The starting design is a nanobody that lays all three of its CDR loops against a flavodoxin-like domain-containing protein, in a largely hydrophobic interface with charged contacts at the edges.

Target sequence: MSTEIYYFSGTGNSLVTARNIAEKMNGKLISIPSVMDQESLKTNAEVIGIVFPVYYATNDCGIPLIIGRFIRKLENIGSKYLFAVCTSGYMSGETIENLSKLIQSRGAKLAAGFTVTMSNKILTKEKQYKMFNN

Starting nanobody: QVQLAESGGGLVQPGGSLRLSCSASGGRLFFPRWGWYRQAPGKQRELVASIFFVVVTTTNYADSVKGRFTISRDNVEKRVYLEMNNLKPEDTAVYYCNAEFRDDEYWGQGTQVTVSS

Here is the predicted structure of the unmutated complex.
Amino acid sequence: MSTEIYYFSGTGNSLVTARNIAEKMNGKLISIPSVMDQESLKTNAEVIGIVFPVYYATNDCGIPLIIGRFIRKLENIGSKYLFAVCTSGYMSGETIENLSKLIQSRGAKLAAGFTVTMSNKILTKEKQYKMFNN
Amino acid sequence: QVQLAESGGGLVQPGGSLRLSCSASGGRLFFPRWGWYRQAPGKQRELVASIFFVVVTTTNYADSVKGRFTISRDNVEKRVYLEMNNLKPEDTAVYYCNAEFRDDEYWGQGTQVTVSS
Repeated sequence: MSTEIYYFSGTGNSLVTARNIAEKMNGKLISIPSVMDQESLKTNAEVIGIVFPVYYATNDCGIPLIIGRFIRKLENIGSKYLFAVCTSGYMSGETIENLSKLIQSRGAKLAAGFTVTMSNKILTKEKQYKMFNN
Repeated sequence: QVQLAESGGGLVQPGGSLRLSCSASGGRLFFPRWGWYRQAPGKQRELVASIFFVVVTTTNYADSVKGRFTISRDNVEKRVYLEMNNLKPEDTAVYYCNAEFRDDEYWGQGTQVTVSS
């Protein structure tokens, strides 16, 4: 498949969101914990989606630590179309912006970012990240 | 290599309709963004319509074509369409298909649309 959707979920909201995205985009759904025992991740997919809950318990960036470790393991991420979806019960704050900075620090770019709230409203930041890539 | 091909242009009377089509061939399996641009003689190329398809579908239109033109995407094939209704002489231009993947842009050769009595 040309599209893979990787997710991390604590309460199930991110799994439901990731499943819906994978179905809409005809992508393969992959649990991030299920691949973290690998030293590095190789994939032929052109499009990579990263779906996770906003999580402030270990830092104020909103990004679960497993997501940072996952991004470090991906090979050839500079050639991929990367997008992210964070799920939030309240507010996402600057979570997508912070993730974009993390990905940039590893030589890649986040092409689009989305927030899904408790009301299932989807907030798109695609315009912002295109400006970073320009 | 990715190649884009437009079709569906032609001569039409004012008030008429045309449907432009653009297909992609080559190595890419997915384009997050497609666009239609046009260029009239002596003018700069301008965006007519765009469609973005990642998580959600978002369309954007030039003010001059809102309500008359509709961009759509074929979910199965690498193809995008522009339905043009209620055409006016000022819509006369060469219409170009555009597709994007990250920093890469691809353009078609263009198809002429002429709206004249």

Numbering runs sequentially along each chain, without an antibody scheme. All structures and outcomes here are computed rather than measured, and real binding may differ.

From CDR2, Val54 and Val55 cover the target's strand residues Tyr81, Phe83 and Phe114 and its helical Ile21, flanked by the binder's Phe52, Phe53 and Val56. CDR1 sets Phe30 against target Met25 and Val47, while its Pro32 joins Phe101 and Arg102 of CDR3 around target Tyr81. Binder Arg33 and Asp103 form salt bridges with target Glu126 and Lys109, respectively. This design is the current lead until a candidate improves on it.

In the candidate carrying Val56Ser, Phe101His and Arg102Leu, predicted recognition of the target is far poorer. Val56 rests on target Ile122, Phe101 on Glu46 and Tyr81, and Arg102 hydrogen bonds to the target backbone at Gly78 and Lys80. Two hydrophobic side chains turn polar while those bonds lose their donor, and no reliable pose emerges to show which matters.

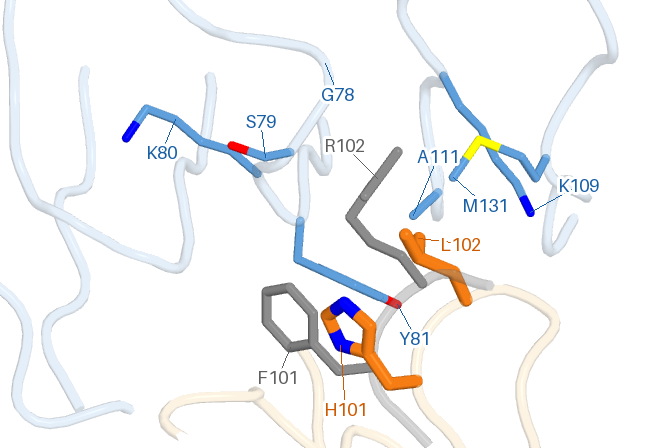
Arg102Leu and Phe101His near target Lys80 and Tyr81, with old side chains gray, new ones orange and target residues blue. Throughout, dashed lines are the polar contacts of just the one model drawn; a bond that most other predictions lack is treated as absent in the text.

As far as predicted binding goes, Phe30His with Phe53Asn is highly detrimental. Phe30 in CDR1 covers target Met25 and Val47, and Phe53 in CDR2 lies along target Lys24. The variant cannot be placed with confidence, plausibly because polar groups are poor substitutes for phenyl rings against these carbon-rich side chains.

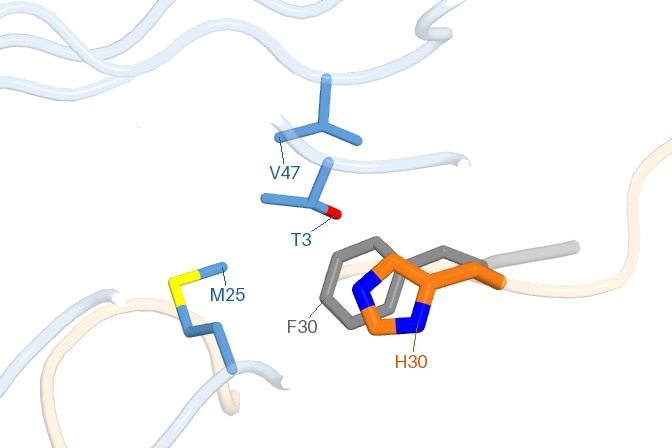
Phe30His, overlaid on the earlier pose, with target Met25 and Val47.

Relative to the current lead, Arg33Met and Asp103Arg make a much poorer predicted binder. Both salt bridges become impossible: methionine has no charge to offer target Glu126, and arginine brings a like charge toward target Lys109. Repulsion may contribute, though the pose is too uncertain to say.

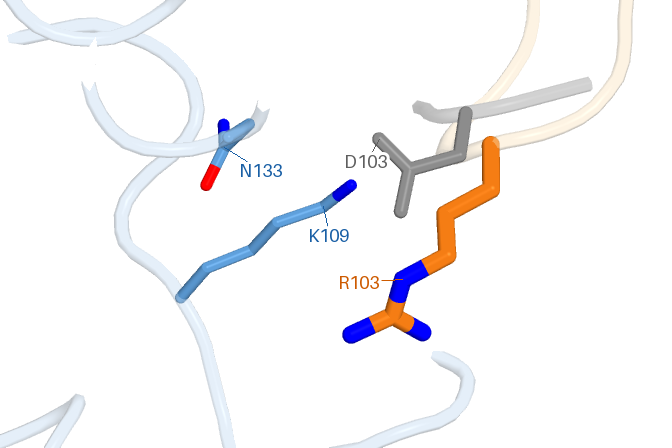
Asp103Arg, overlaid on the earlier pose, with target Lys109 and Asn133.

Val55Thr and Val56Ile in CDR2, with Arg102Ser in CDR3, are expected to weaken binding sharply, and yield no dependable pose. Val55 nestles among target Ile21, Phe83, Phe114 and Ile122, where threonine's hydroxyl would probably lack a partner. The added bulk at 56 and the shortened side chain at 102 could also contribute.

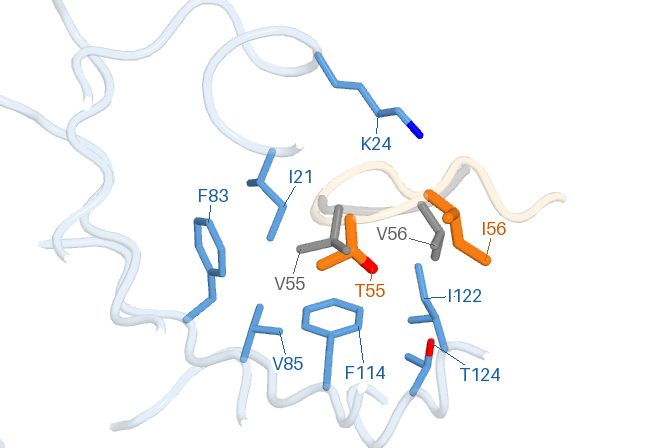
Val55Thr and Val56Ile, overlaid on the earlier pose, with target Ile21, Phe83, Phe114 and Ile122.

With Phe30Ile, Phe53Arg and Val55Phe, modelled recognition falls a long way, and the nanobody finds no convincing placement. Two aromatic contacts are given up, an arginine arrives beside target Lys24, and a large ring must fit where valine sat. Charge repulsion and crowding are both reasonable suspects.

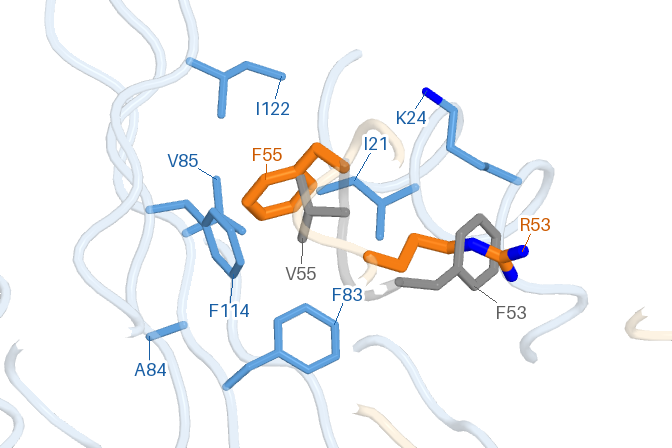
Val55Phe and Phe53Arg, overlaid on the earlier pose, with target Ile21, Lys24, Phe83 and Phe114.

Val55Leu paired with Arg102Lys is predicted to be very damaging. Both replacements are conservative, yet the pose becomes unreliable. Leucine branches farther from the backbone than valine, so the hollow between target Ile21, Phe83 and Phe114 may be selective for shape. Lysine might also fail to reproduce arginine's hydrogen bonds.

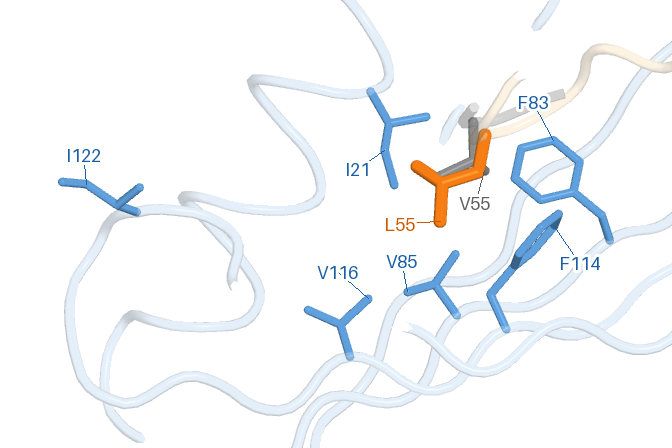
Val55Leu among target Ile21, Phe83, Val85 and Phe114.

Against the current lead, Leu29Lys and Arg102Asn give a better predicted binder. In CDR1, Lys29 keeps the contact with target Ser2 and the backbone hydrogen bond to Glu46, an acidic neighbor that may welcome its charge. In CDR3, Asn102 still bonds to the target's Lys80 backbone and touches Tyr81, but lets go of Gly78 and Ser79. Removing a positive charge near target Lys80 and Lys109 may help, though the shorter contact list does not itself explain the gain. Both replacements carry forward into the new current lead.

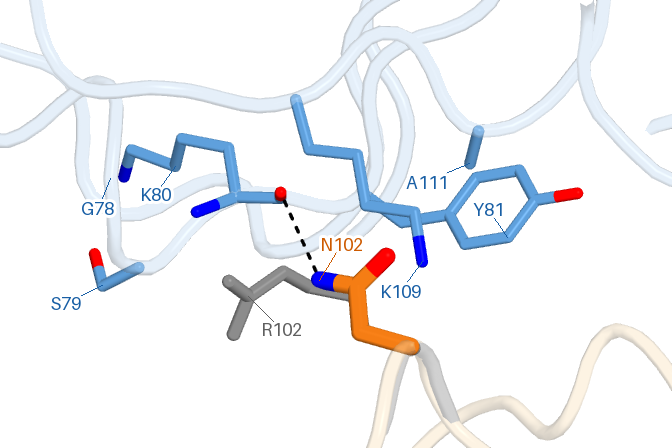
Arg102Asn beside target Gly78, Ser79, Lys80 and Tyr81.

The CDR2 replacements Phe52Val and Val54Ile greatly weaken predicted binding. Val52 loses the ring's contact with target Phe114 and only grazes Tyr129. Ile54 keeps target Tyr81, Phe83 and Phe114, but misses Met25, which Val54 reaches in the current lead. The pair seems to fit the hydrophobic surface less closely.

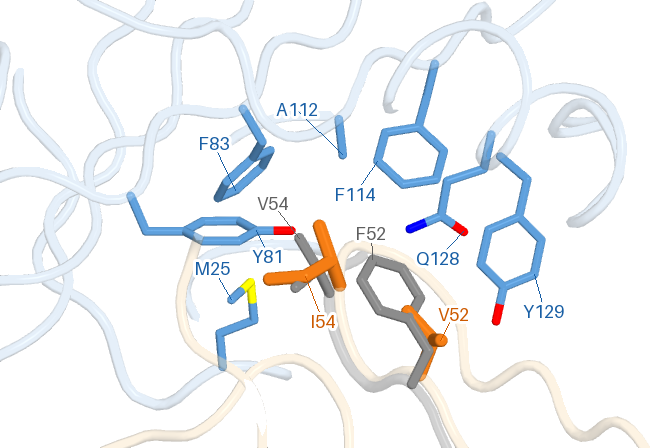
Val54Ile and Phe52Val with target Met25, Tyr81, Phe83 and Phe114.

In the Arg33Ser, Val54Leu and Phe101Tyr candidate, computed recognition is much poorer, with no trustworthy pose. Arg33 has no stable partner in the current lead, so suspicion falls more on the other two. Leucine reshapes a central contact with the target's aromatic residues, and tyrosine adds a hydroxyl to the ring lying against target Glu46, Lys80 and Tyr81.

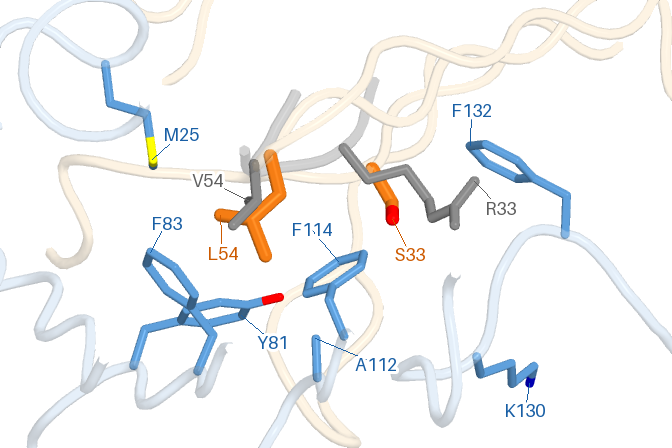
Val54Leu and Arg33Ser with target Met25, Tyr81, Phe83 and Phe114.

For predicted binding, the combination of Arg33Glu, Val56Ser and Asn102Leu is beneficial. Glu33 hydrogen bonds to target Gln128, and its negative charge may suit that lysine-rich stretch. Ser56 gives up target Ile122 and only brushes Lys24, Phe114 and Leu123. Leu102 forfeits the backbone bond but stays against target Tyr81, a natural partner for a nonpolar side chain.

Elsewhere, binder Thr58 and Asp103 gain hydrogen bonds to target Lys125 and Tyr129, respectively, and binder Glu105 settles against Phe132. These gains apparently outweigh Phe52 leaving target Phe114 and Phe101 leaving Lys80. All three replacements pass into the current lead, with no way to divide the credit. Ser56 and Leu102 also appeared in the first candidate, so its trouble may lie with His101 or with the different background.

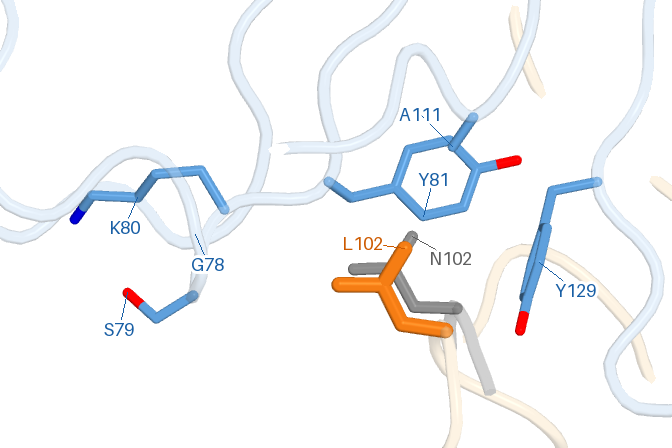
Asn102Leu beside target Lys80, Tyr81 and Tyr129.

Compared with this new current lead, Phe52Ile and Glu105Tyr produce a far poorer predicted binder. Position 52 moves from target Gln128 to Phe132, while Tyr105 in CDR3 holds neither Met131 nor Phe132 as glutamate did. The whole pose shifts: Glu33 trades target Gln128 for Tyr81, and Lys29 loses Ser2 and Glu46. A new contact between Leu102 and target Lys80 evidently does not compensate.

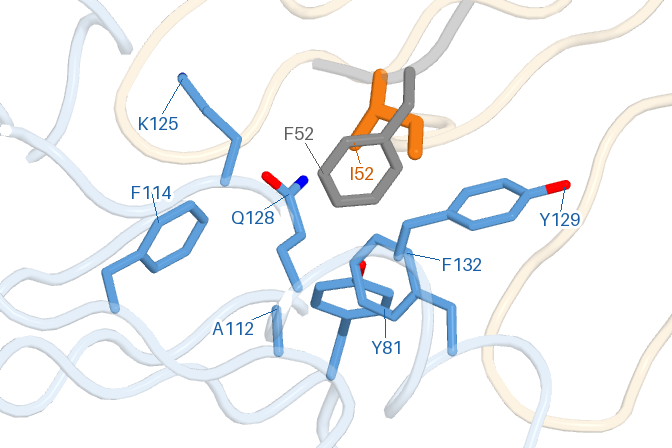
Phe52Ile with target Tyr81, Gln128 and Phe132.

Phe30Tyr, Phe52Leu and Glu105Asn, one in each CDR, are predicted to weaken binding severely. Tyr30 keeps target Val47 but loses Met25. Leu52 leaves Gln128 for a faint touch on Tyr81, and Asn105 exchanges Met131 and Phe132 for a marginal contact with Lys130. The binder's Lys29 and Glu33 lose their partners too, suggesting that the interface loosens well beyond the replaced residues.

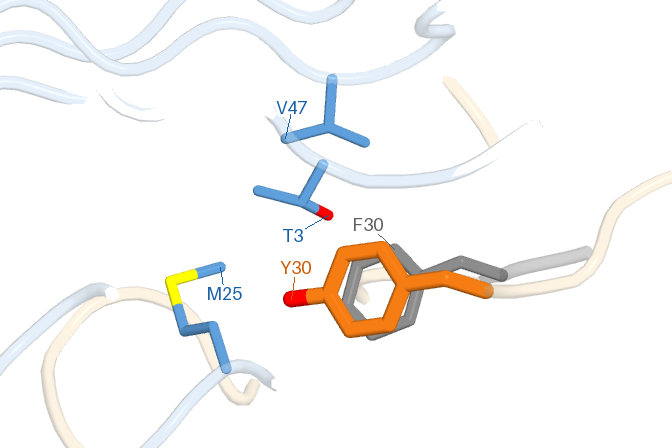
Phe30Tyr beside target Met25 and Val47.

When CDR2 carries Phe52Trp and Ser56Lys, predicted recognition is far worse. Trp52 looks well occupied, hydrogen bonding to target Tyr81 and lying against Ala112, Phe114 and Lys125, while Lys56 merely skims Leu123. But the binder's Glu33, Asp103 and Glu105 lose their respective holds on target Gln128, Tyr129 and Phe132. The larger ring may win its contacts at the expense of that C-terminal segment, and the added positive charge may be unwelcome as well.

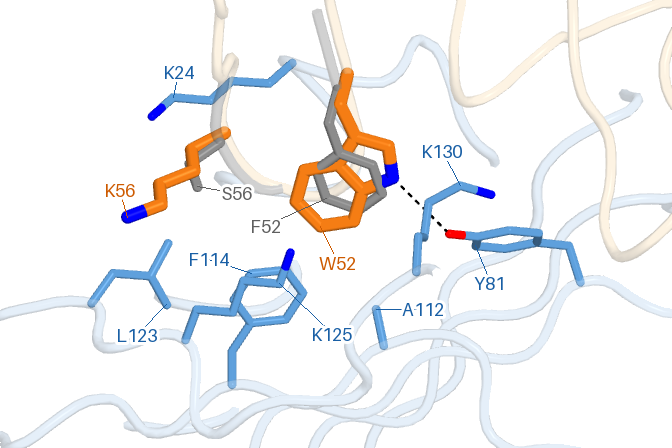
Phe52Trp and Ser56Lys with target Tyr81, Phe114, Leu123 and Lys125.

In terms of modelled binding, Pro32Leu with Glu33Thr is strongly unfavorable, and leaves the pose unresolved. Pro32 sits against target Tyr81 and probably also stiffens CDR1, which leucine would not do. Threonine is uncharged and may be too short to keep glutamate's hydrogen bond to target Gln128.

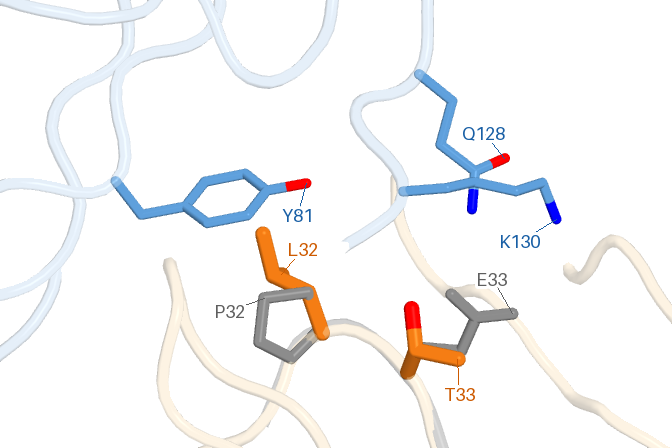
Glu33Thr and Pro32Leu, overlaid on the earlier pose, with target Tyr81 and Gln128.

Set beside the current lead, Phe30Tyr and Glu100Ile make a much weaker predicted binder. Tyr30 again retains target Val47 without Met25, hinting that the hydroxyl fits badly there. In CDR3, Glu100 only grazes target Met131, and isoleucine finds no lasting partner. Binder Glu33 and Phe52 both part from target Gln128, and Thr58 from Lys125, losses the small local changes do not readily explain.

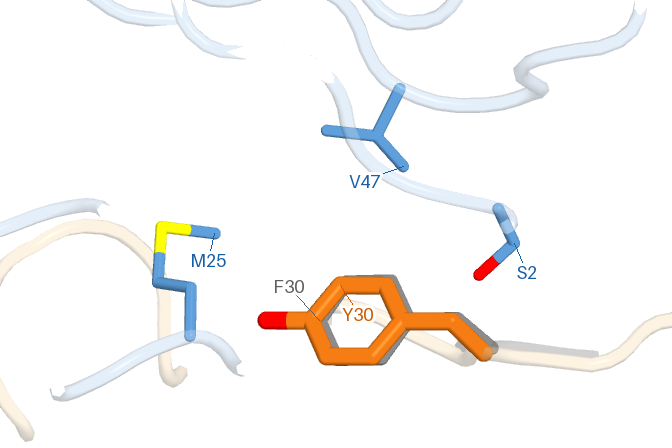
Phe30Tyr with target Ser2, Met25 and Val47.

Gly27His in CDR1, with Phe52Glu and Phe53Gln in CDR2, is expected to reduce binding greatly. His27 stays as peripheral to target Glu46 as glycine was. Glu52 forms salt bridges with target Lys125 and Lys127, but Gln53 scarcely reaches Lys24, where phenylalanine covered both Lys24 and Met25. Val55 also loses target Leu123, and the bonds to target Gln128 and Tyr129 disappear. The new ion pairs seem a poor exchange for two rings and the surrounding contacts.

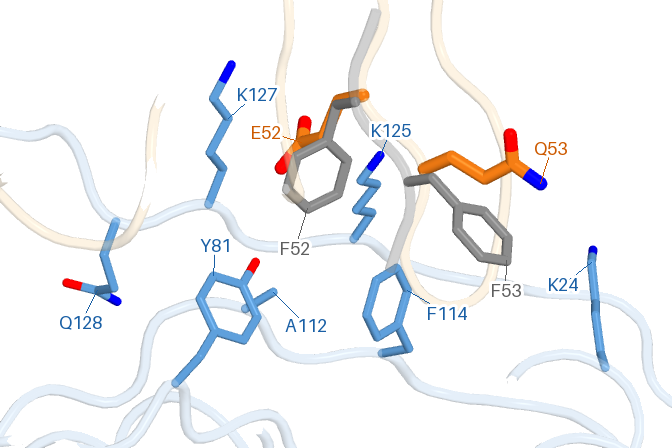
Phe52Glu and Phe53Gln with target Lys24, Lys125 and Lys127.

In the Phe52Leu, Val55Tyr and Ser56Asn candidate, predicted recognition drops steeply. Tyr55 keeps target Ile21 and Phe114 and reaches Val85 and Val116, but loses Phe83, Leu123 and valine's backbone bond to Lys24. Asn56 now bonds to that lysine, and Leu52 moves to target Phe132. The pose shifts, detaching Lys29 and turning Glu33 from target Gln128 to Tyr81. Tyrosine's bulk may displace the loop, though a similar shift occurred with Val55 intact, when Phe52 was also replaced.

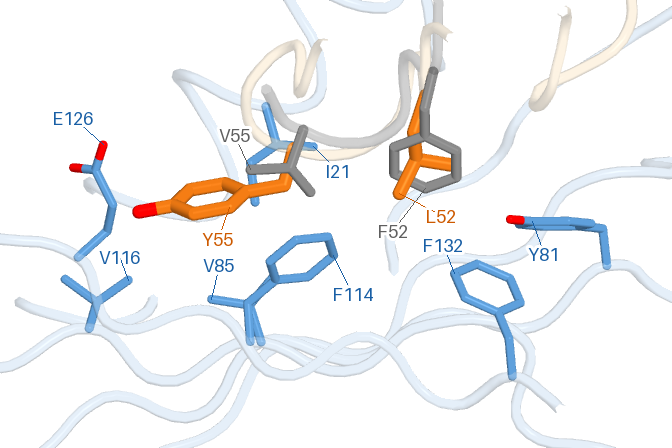
Val55Tyr and Phe52Leu with target Ile21, Val85, Phe114 and Phe132.

The best design overall therefore carries Leu29Lys, Arg33Glu, Val56Ser and Arg102Leu. It is predicted to bind far better than the starting nanobody, with a confidently modelled interface.

Final nanobody: QVQLAESGGGLVQPGGSLRLSCSASGGRKFFPEWGWYRQAPGKQRELVASIFFVVSTTTNYADSVKGRFTISRDNVEKRVYLEMNNLKPEDTAVYYCNAEFLDDEYWGQGTQVTVSS

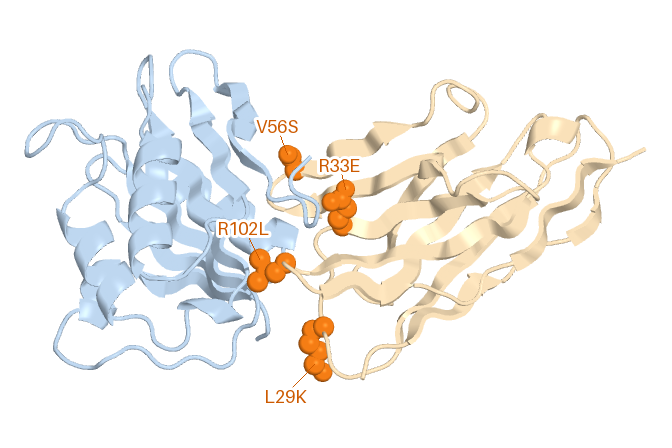
The final complex, with the target pale blue, the binder pale orange and side chains that differ from the start as orange spheres.

The predictions favor a compact hydrophobic center, with valines at binder positions 54 and 55 covering target Ile21, Met25, Tyr81, Phe83 and Phe114. Around it they favor phenylalanines at 30 for target Met25 and Val47, at 53 for Lys24 and Met25, and at 52 for Gln128. Target Tyr81 is best surrounded by the nonpolar Pro32, Phe101 and Leu102.

At the rim, the preferred side chains are mostly polar: Lys29 by target Glu46, a small serine at 56, and Thr58 bonding to Lys125. Acidic residues serve the rest, with Glu33 at target Gln128, Asp103 at Lys109 and Tyr129, and Glu105 against Met131 and Phe132.

Since every candidate changes several residues, these preferences are inferences. They argue against enlarging the central valines or making them polar, replacing the phenylalanines even with other aromatics, bringing positive charge toward the target's lysines, and gaining local contacts at the cost of the hold on target Gln128 through Phe132.